# Fitting a minibinder around a leucine on an Rhs protein

A leucine sits on a loop of the target, a type IV secretion protein Rhs from Bacillota. It is a greasy side chain in polar company, with lysines, an arginine and a cluster of histidines nearby. Here we follow a 63-residue minibinder as it is altered against this site. All structures and binding effects are computed rather than measured, so they may be mistaken.

Target sequence: MVEKTAILLLRTYLDIPKGTGNTVSNYLDDIVEAGSVNATKMNKLKNAIQNNTFSVDELSEIRKKMSDLGITKEYNEALIKLDFGKYLRGLIGAPPTAMIDPHAHHILFKKGLRQKQQELVREGQEILRKYGIDPIIGKENLVWAPNRIAGQHGIERLQHIIDKLKAVDSFGGTREKMVEMLKLLGEEAASMK

Starting binder: MRRYSLEEYLRRIDEELPEHVGDIFMWAWDKGGLTEDDIRELARRLGVSEEVAEAVVAIYTAA

Folding the sequences together gives this model.
Amino acid sequence: MVEKTAILLLRTYLDIPKGTGNTVSNYLDDIVEAGSVNATKMNKLKNAIQNNTFSVDELSEIRKKMSDLGITKEYNEALIKLDFGKYLRGLIGAPPTAMIDPHAHHILFKKGLRQKQQELVREGQEILRKYGIDPIIGKENLVWAPNRIAGQHGIERLQHIIDKLKAVDSFGGTREKMVEMLKLLGEEAASMK
Amino acid sequence: MRRYSLEEYLRRIDEELPEHVGDIFMWAWDKGGLTEDDIRELARRLGVSEEVAEAVVAIYTAA
Repeated sequence: MVEKTAILLLRTYLDIPKGTGNTVSNYLDDIVEAGSVNATKMNKLKNAIQNNTFSVDELSEIRKKMSDLGITKEYNEALIKLDFGKYLRGLIGAPPTAMIDPHAHHILFKKGLRQKQQELVREGQEILRKYGIDPIIGKENLVWAPNRIAGQHGIERLQHIIDKLKAVDSFGGTREKMVEMLKLLGEEAASMK
Repeated sequence: MRRYSLEEYLRRIDEELPEHVGDIFMWAWDKGGLTEDDIRELARRLGVSEEVAEAVVAIYTAA
């Protein structure tokens, strides 16, 4: 028992890929068939991501391959449907025990309902991508936050988020400054009452 | 099963869906792990018409 636990801790701590060098390719084999996305294979890939199968580098590789295959839209459509609570728990651990009714919160929302919300979300996501931040599955854009807080998902909050991201971008931002801004916005979201 | 363009769905949502109800859908989307039928059931419980509910589902499934 102790030996198995030590081995598991070492693998987890080092974050080194296991097995051969073709784990990503196993999920991507035949994901496009006859010019269209194989829905079963895409769902299998989505579930593997949800279960934290892939390292950060492998997630970046998958994103690039989706672009190369011309199926970024279908990939994003699948990812929006993840169980983000399960995903985030495996990624950064359980929510703070003192947080009431926590959820895995996208600091910049992953989707807008109304036209103005969608426009703002699209603008913000383009900014995040410019700095190498995946807006859907990137941990830089995810935080544990209390659920059902008035205004937490409202249009005024969204505008505030966008204004802050644009400010960083407009004044010679770096990836490090953008990640720091997201951290501050995430702390705001997590502390809302 | 898109009966209308996304633009037409957006207009219907702006006209027929109260802001506070829309915010509940925004929360549900952020939570994730929900099927299209889960969204329809949420809409039903909130008193949202089936036609507006299908607009919400169409927006939810678009990239």

Each round makes one or more changes to the parent, meaning the best design so far.

## Helix 2 and the target's loops

Round 1 changes the binder's leucine 10 to aspartate, tryptophan 29 to phenylalanine and glycine 33 to serine. Leu10, on helix 1, rests against target Arg114 and Gln115. Trp29, on helix 2, lies against target Lys111 and the loop leucine, Leu113, while its backbone hydrogen-bonds to Lys110. Gly33, just past that helix, bonds backbone to backbone with target Lys81 and Leu82.

Together, the changes are predicted to reduce affinity. No reliable pose emerges, so the cause is uncertain, though putting a charge where leucine packed could be costly.

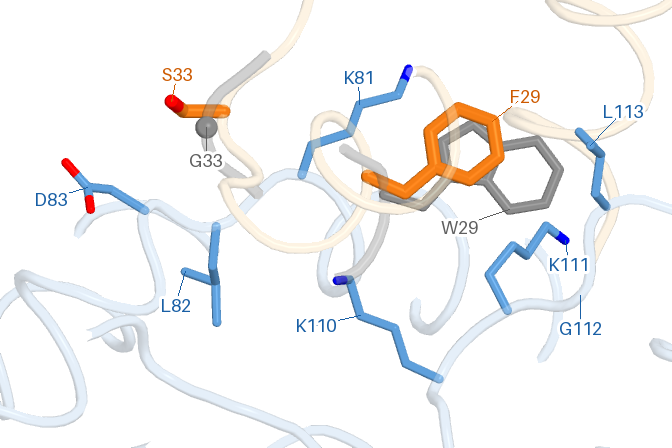
Tryptophan 29 to phenylalanine and glycine 33 to serine, with old side chains gray, new ones orange, and target residues including Leu82, Lys111 and Leu113 blue. Each close-up shows one of several predicted models, with close polar atoms joined by dashes; a bond that most other predictions lack is treated as absent in the text.

Round 2 changes methionine 26 to histidine, glutamate 36 to glutamine and tyrosine 60 to tryptophan. Met26 reaches from helix 2 to target Phe109, Gly112, Leu113, Gln117 and His153. Glu36, on helix 3, has no lasting contact, and Tyr60, on helix 4, leans on target Lys81.

In the prediction, this variant performs far worse than the parent. Its placement is unclear, but a rigid, polar histidine may fit poorly where flexible methionine lay.

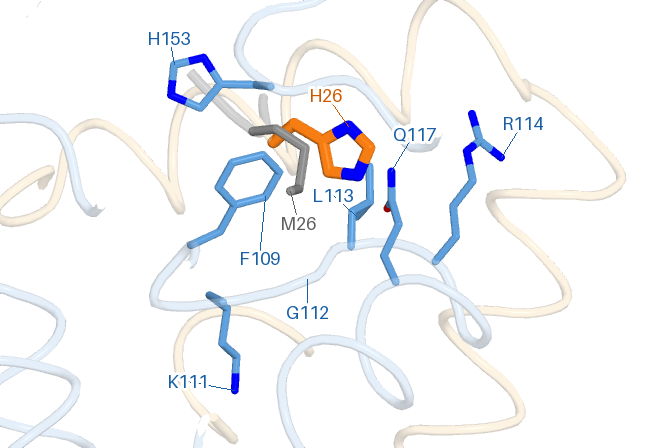
Methionine 26 to histidine, overlaid on the parent's pose near target Phe109, Leu113 and His153.

Round 3 changes methionine 26 to isoleucine, aspartate 30 to alanine and alanine 63 to serine. A turn along from Met26 and its packing site, Asp30 hydrogen-bonds to target His103, His105, His106 and His153. The terminal Ala63 touches target Lys73 and Glu77.

The combination is worth a look because it severely impairs predicted binding. Alanine cannot make aspartate's side-chain hydrogen bonds, and branched isoleucine lacks methionine's reach. Either could contribute.

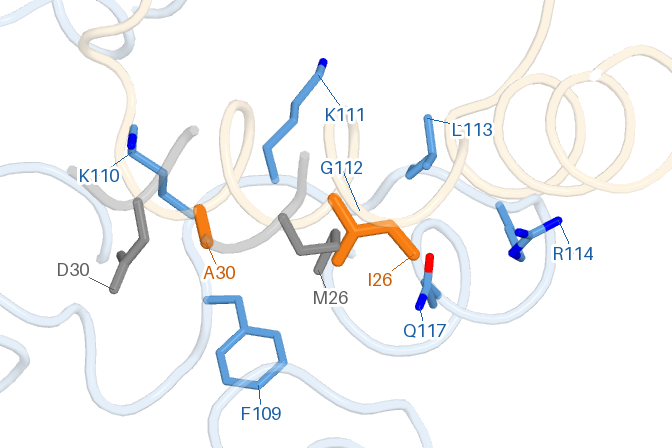
Aspartate 30 to alanine and methionine 26 to isoleucine, overlaid on the parent's pose near target Phe109, Lys110 and Leu113.

Round 4 changes phenylalanine 25 to valine, tryptophan 27 to glutamine and glycine 32 to leucine. On helix 2, Phe25 grazes target Leu113, and Trp27 lies against target Asn147, Arg148 and His153. The loop residue Gly32 skims the target around Asp83.

Given these changes, binding is expected to be greatly diminished. Losing tryptophan's broad ring is a plausible cause, though it cannot be separated from the others.

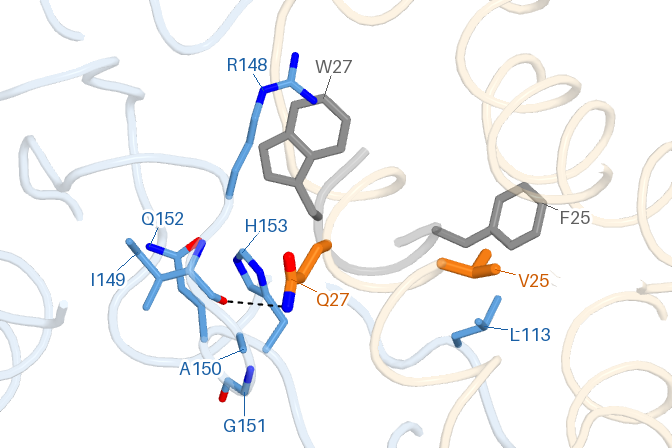
Tryptophan 27 to glutamine and phenylalanine 25 to valine, with target Leu113, Arg148 and His153.

## The helices flanking target Leu113

Round 5 changes glutamate 19 to aspartate, isoleucine 59 to tyrosine and threonine 61 to serine. Glu19, early in helix 2, brushes target Arg114. On helix 4, Ile59 presses on target Leu113 and bonds through its backbone to Lys111, while Thr61 only just reaches target Glu77 and Lys81.

With these changes included, the binder is predicted to underperform the parent badly. Tyrosine may be too bulky for the space beside the target's leucine.

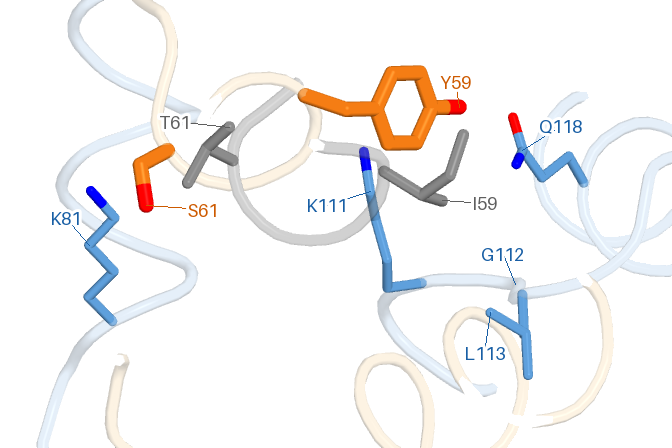
Isoleucine 59 to tyrosine and threonine 61 to serine, overlaid on the parent's pose near target Lys81, Lys111 and Leu113.

Round 6 changes isoleucine 13 to valine. From helix 1, Ile13 packs against target Leu113 and Arg114, and its backbone hydrogen-bonds to that arginine.

The computed result is a gain in binding, and this variant becomes the parent. Val13 keeps the leucine contact and the backbone bond but no longer packs against the arginine, and binder Leu10 now reaches target Gln118. Trimming one carbon may let helix 1 settle more comfortably while staying hydrophobic.

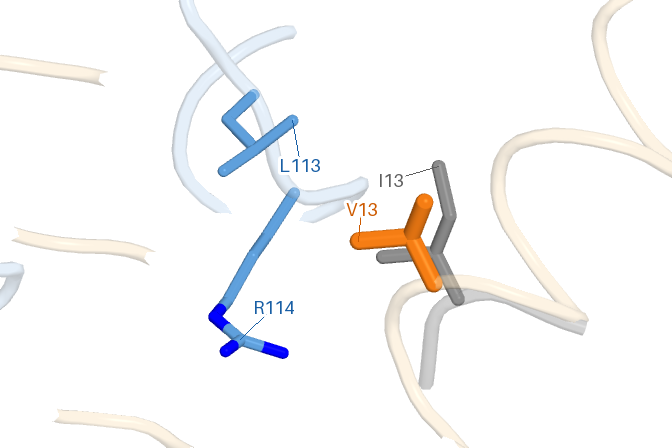
Isoleucine 13 to valine, beside target Leu113 and Arg114.

## Along helix 2 and into the glycine turn

Round 7 changes aspartate 23 to glutamate. Asp23, on helix 2, makes only glancing contact with target His153 and Gly154.

The change is predicted to be affinity-neutral and is not kept. The longer Glu23 touches target Ala150 and hydrogen-bonds to the backbone of Gly151. Meanwhile, binder Val13 loses its packing with target Leu113, and binder Trp29 its bond to target Lys110, so gains and losses may cancel.

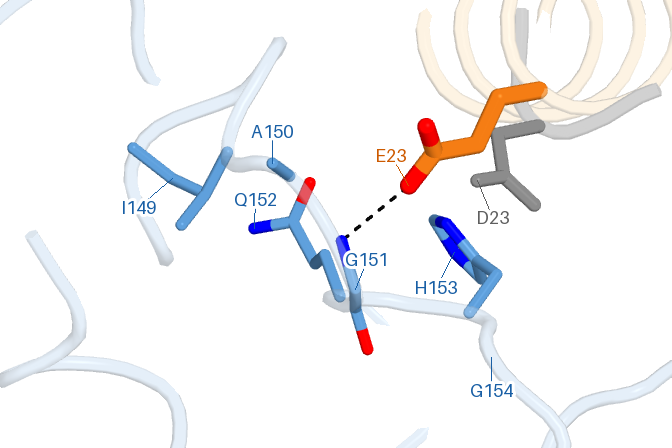
Aspartate 23 to glutamate, with target Ala150, Gly151 and His153.

Round 8 changes glycine 33 to tryptophan. In this parent, Gly33 sits lightly against target Lys81, Leu82 and Asp83.

The variant's modelled binding is far worse than the parent's, with no dependable pose. This time position 33 alone is responsible. The turn may need backbone angles that favor glycine, or it may have no room for a side chain.

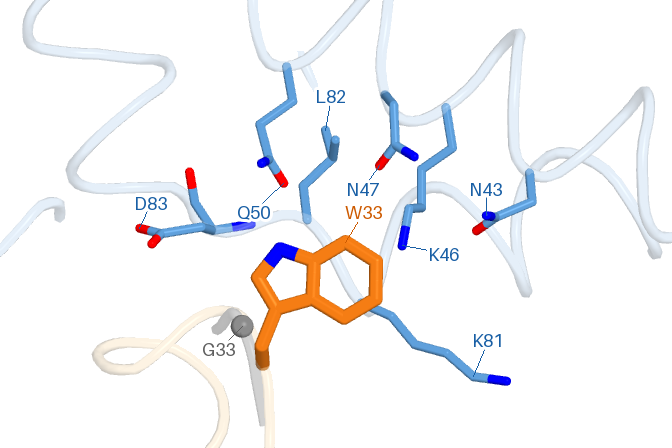
Glycine 33 to tryptophan, overlaid on the parent's pose near target Lys81, Leu82 and Asp83.

Round 9 changes aspartate 14 to glutamine, glycine 33 to tyrosine and valine 56 to tyrosine. Asp14, on helix 1, grazes target Arg114 and Gln115. Gly33 borders target Leu82, and Val56, on helix 4, meets target Leu113.

This set deserves attention because it sharply weakens predicted binding. Another large ring at position 33 could be enough, which leaves the other changes hard to judge.

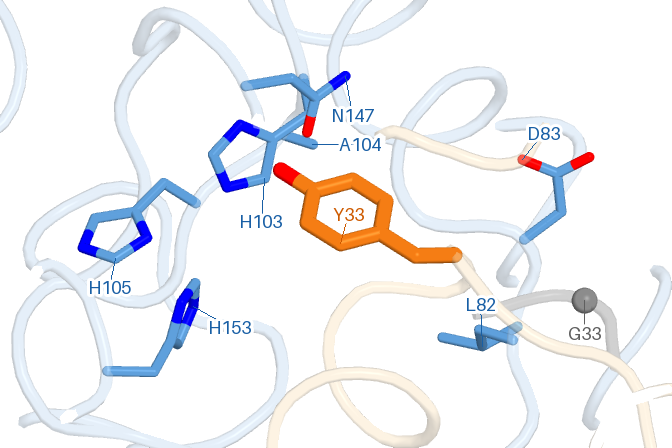
Glycine 33 to tyrosine, overlaid on the parent's pose with target Leu82, Asp83 and His103.

Round 10 changes aspartate 14 to tyrosine, glutamate 19 to glutamine and methionine 26 to histidine. Both acids lie at the fringe of target Arg114, while Met26 nestles against target Phe109, Leu113 and His153.

Given this trio, much weaker binding is expected. Histidine may again be a poor substitute for methionine, and removing negative charge near the arginine could add to the cost.

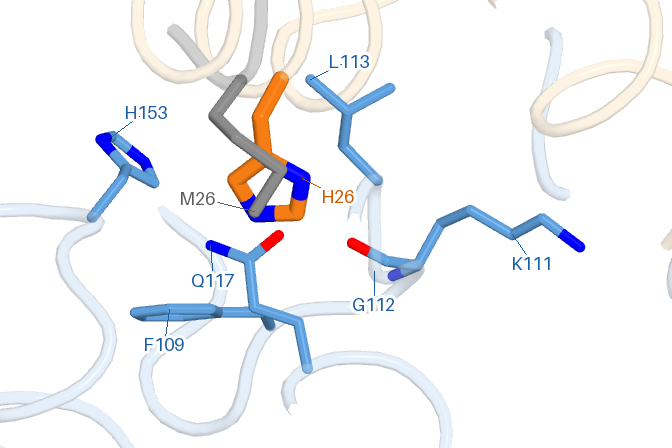
Methionine 26 to histidine, overlaid on the parent's pose among target Phe109, Leu113 and His153.

Round 11 changes only glutamate 19 to glycine, removing a side chain that scarcely meets target Arg114.

As long as it carries this change, the binder is predicted to fall far short of the parent. So faint a contact does not explain so large a loss. Glutamate may both steady the start of helix 2 and hold a negative charge within reach of the arginine.

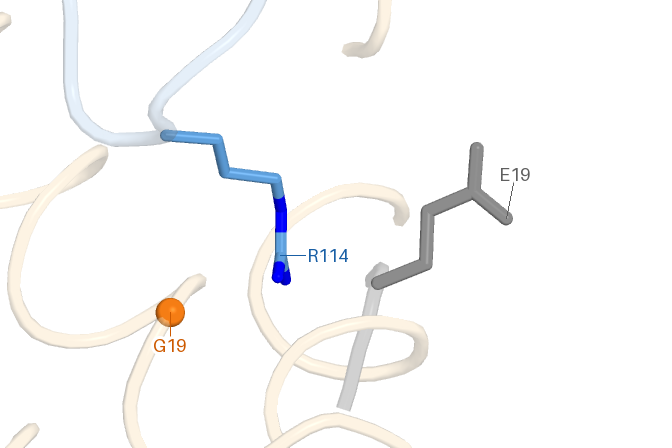
Glutamate 19 to glycine, overlaid on the parent's pose beside target Arg114.

Round 12 changes methionine 26 to glycine, glycine 32 to asparagine and glycine 33 to aspartate. Met26 packs among target Phe109, Leu113 and His153, and both glycines skim target Leu82 and Asp83.

For computed binding, the result is a heavy loss relative to the parent. The variant strips away a packing side chain and probably strains the turn as well.

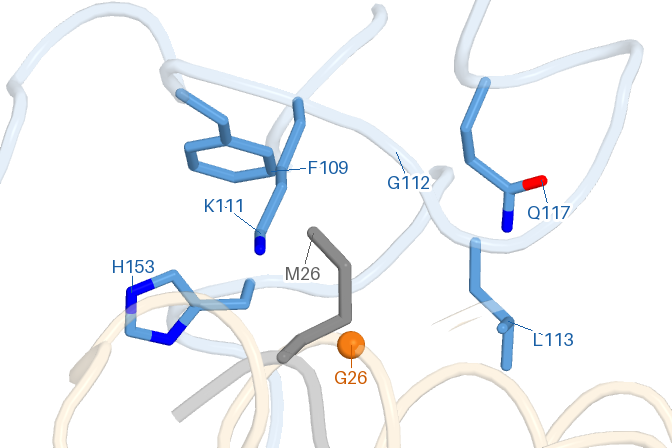
Methionine 26 to glycine, with target Phe109, Leu113 and His153.

## The charged rim and helix 4

Round 13 changes aspartate 23, isoleucine 24 and alanine 62 each to glutamate. Asp23 brushes target His153 and Gly154, and its helix 2 neighbor Ile24 has no stable partner. Ala62, just beyond helix 4, bonds through its backbone to target Lys111.

The combination is predicted to enhance affinity, and all three changes pass into the new parent. Glu23 bonds to the backbone of target Gly151, Glu24 forms a salt bridge with target Arg148, and Glu62 keeps the backbone bond. Elsewhere, binder Trp27, Lys31 and Tyr60 pick up target Ile149, Pro102 and Leu113 respectively, while binder Trp29 loses its hold on the leucine's loop.

Glu23 alone made no clear difference, so the gain probably needs at least one of the other glutamates. Acids plausibly suit this positively charged rim.

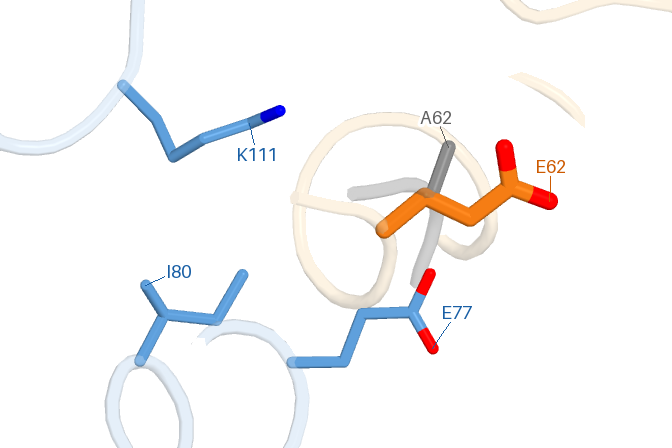
Alanine 62 to glutamate, with target Glu77, Ile80 and Lys111.

Round 14 changes glutamate 7 to tyrosine, glutamate 19 to tryptophan and isoleucine 59 to arginine. Glu7, on helix 1, has no persistent contact. Glu19 grazes target Arg114, and Ile59 engages target Lys111 and Leu113.

This variant is predicted to perform far worse than the parent. It removes an acid near the target's arginine and brings positive charge toward its leucine and lysine, both likely poor matches.

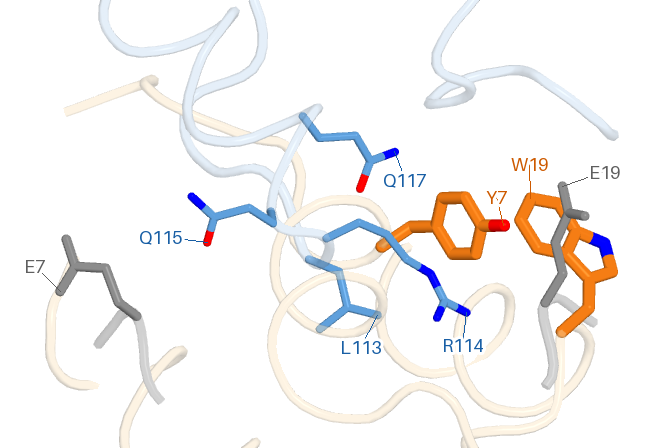
Glutamate 19 to tryptophan and glutamate 7 to tyrosine, overlaid on the parent's pose with target Leu113, Arg114 and Gln115.

Round 15 changes glutamate 24 to tryptophan, glutamate 36 to tryptophan and isoleucine 59 to aspartate. Glu24 pairs with target Arg148, Glu36 has no regular target partner, and Ile59 lies against target Leu113.

These changes are instructive because they greatly impair modelled binding. There is no trustworthy pose to inspect, but giving up the salt bridge and setting a charge against leucine are both reasonable suspects.

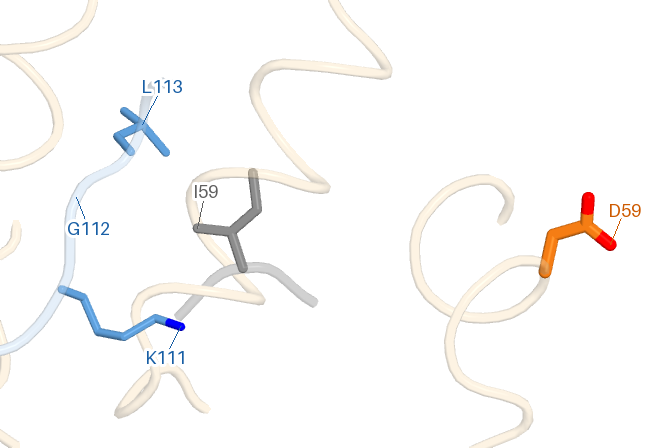
Isoleucine 59 to aspartate, overlaid on the parent's pose near target Lys111, Gly112 and Leu113.

## Around target Lys110 and the histidines

Round 16 changes glycine 22 to alanine, aspartate 30 to glutamate and threonine 61 to glutamate. Gly22, within helix 2, lightly touches target Leu113 and Arg114. Asp30 now hydrogen-bonds to target His103 and His153 and forms a salt bridge with Lys110. Thr61 rests on target Lys81.

Given these changes, binding is expected to improve, and the variant becomes the parent. Glu30 keeps the salt bridge, bonds to the backbone of target His106 and packs against His153, while Ala22 and Glu61 make only marginal contact. Binder Leu17 and Phe25 close in on target Leu113, and binder Trp27 bonds to target Gln152, though some contacts with target Arg114 and Pro102 lapse.

Alanine may stiffen the helix, and the longer acid may let it sit better, but no single change can take the credit.

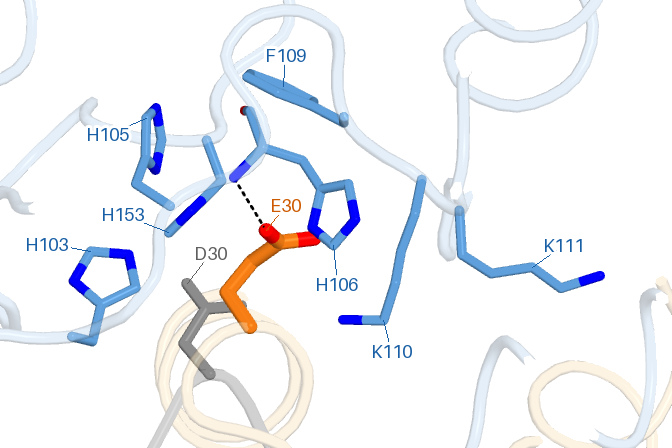
Aspartate 30 to glutamate, with target His103, His106, Lys110 and His153.

Round 17 changes glutamate 8 to aspartate, histidine 20 to proline and tryptophan 29 to phenylalanine. Neither Glu8 on helix 1 nor His20 on helix 2 holds a contact. In this parent, Trp29 covers target Lys111, Gly112 and Leu113, with its backbone bonded to Lys110.

The predicted result is a loss of binding, so the parent stays. Phe29 keeps those contacts except the one with target Gly112, and Asp8 and Pro20 gain none. The smaller ring may cover the loop less well, consistent with round 1, although aspartate and proline could also unsettle their helices.

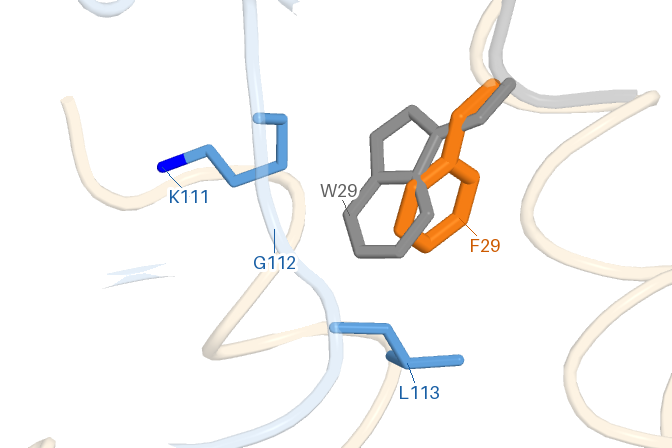
Tryptophan 29 to phenylalanine, against target Lys111, Gly112 and Leu113.

## The whole interface

The best design comes from round 16 and is predicted to bind far better than the starting binder. It carries Val13, Ala22, Glu23, Glu24, Glu30, Glu61 and Glu62.

Final binder: MRRYSLEEYLRRVDEELPEHVAEEFMWAWEKGGLTEDDIRELARRLGVSEEVAEAVVAIYEEA

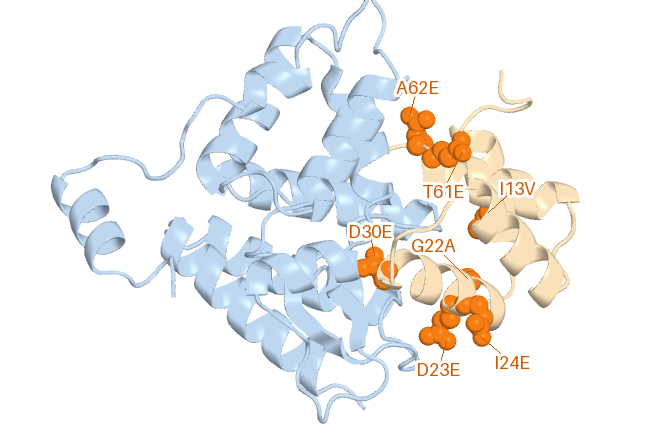
The final complex, with the target pale blue, the binder pale orange and side chains that differ from the start as orange spheres.

The predictions favor a hydrophobic collar around target Leu113, built from binder Val13, Leu17, Phe25, Met26, Trp29, Val56 and Ile59 and fastened by backbone hydrogen bonds to target Lys110, Lys111 and Arg114. Valine is preferred over isoleucine at position 13. The best design also keeps a flexible methionine at 26 and tryptophans at 27 and 29, with Trp27 covering target Arg148 and Ile149.

Around that collar, they favor acids with reach. Binder Glu19, Glu24, Glu30 and Glu62 pair with target Arg114, Arg148, Lys110 and Lys73 respectively, although Glu62 also lies close to the like-charged target Glu77.

The clearest things to avoid are tryptophan in place of binder Gly33 and glycine in place of Glu19, each predicted to be very costly alone. Every other variant at those positions also loses, as do those that replace Met26, shrink either tryptophan, remove the acid at 30, or put charge or bulk at 59, though that evidence comes from combined changes.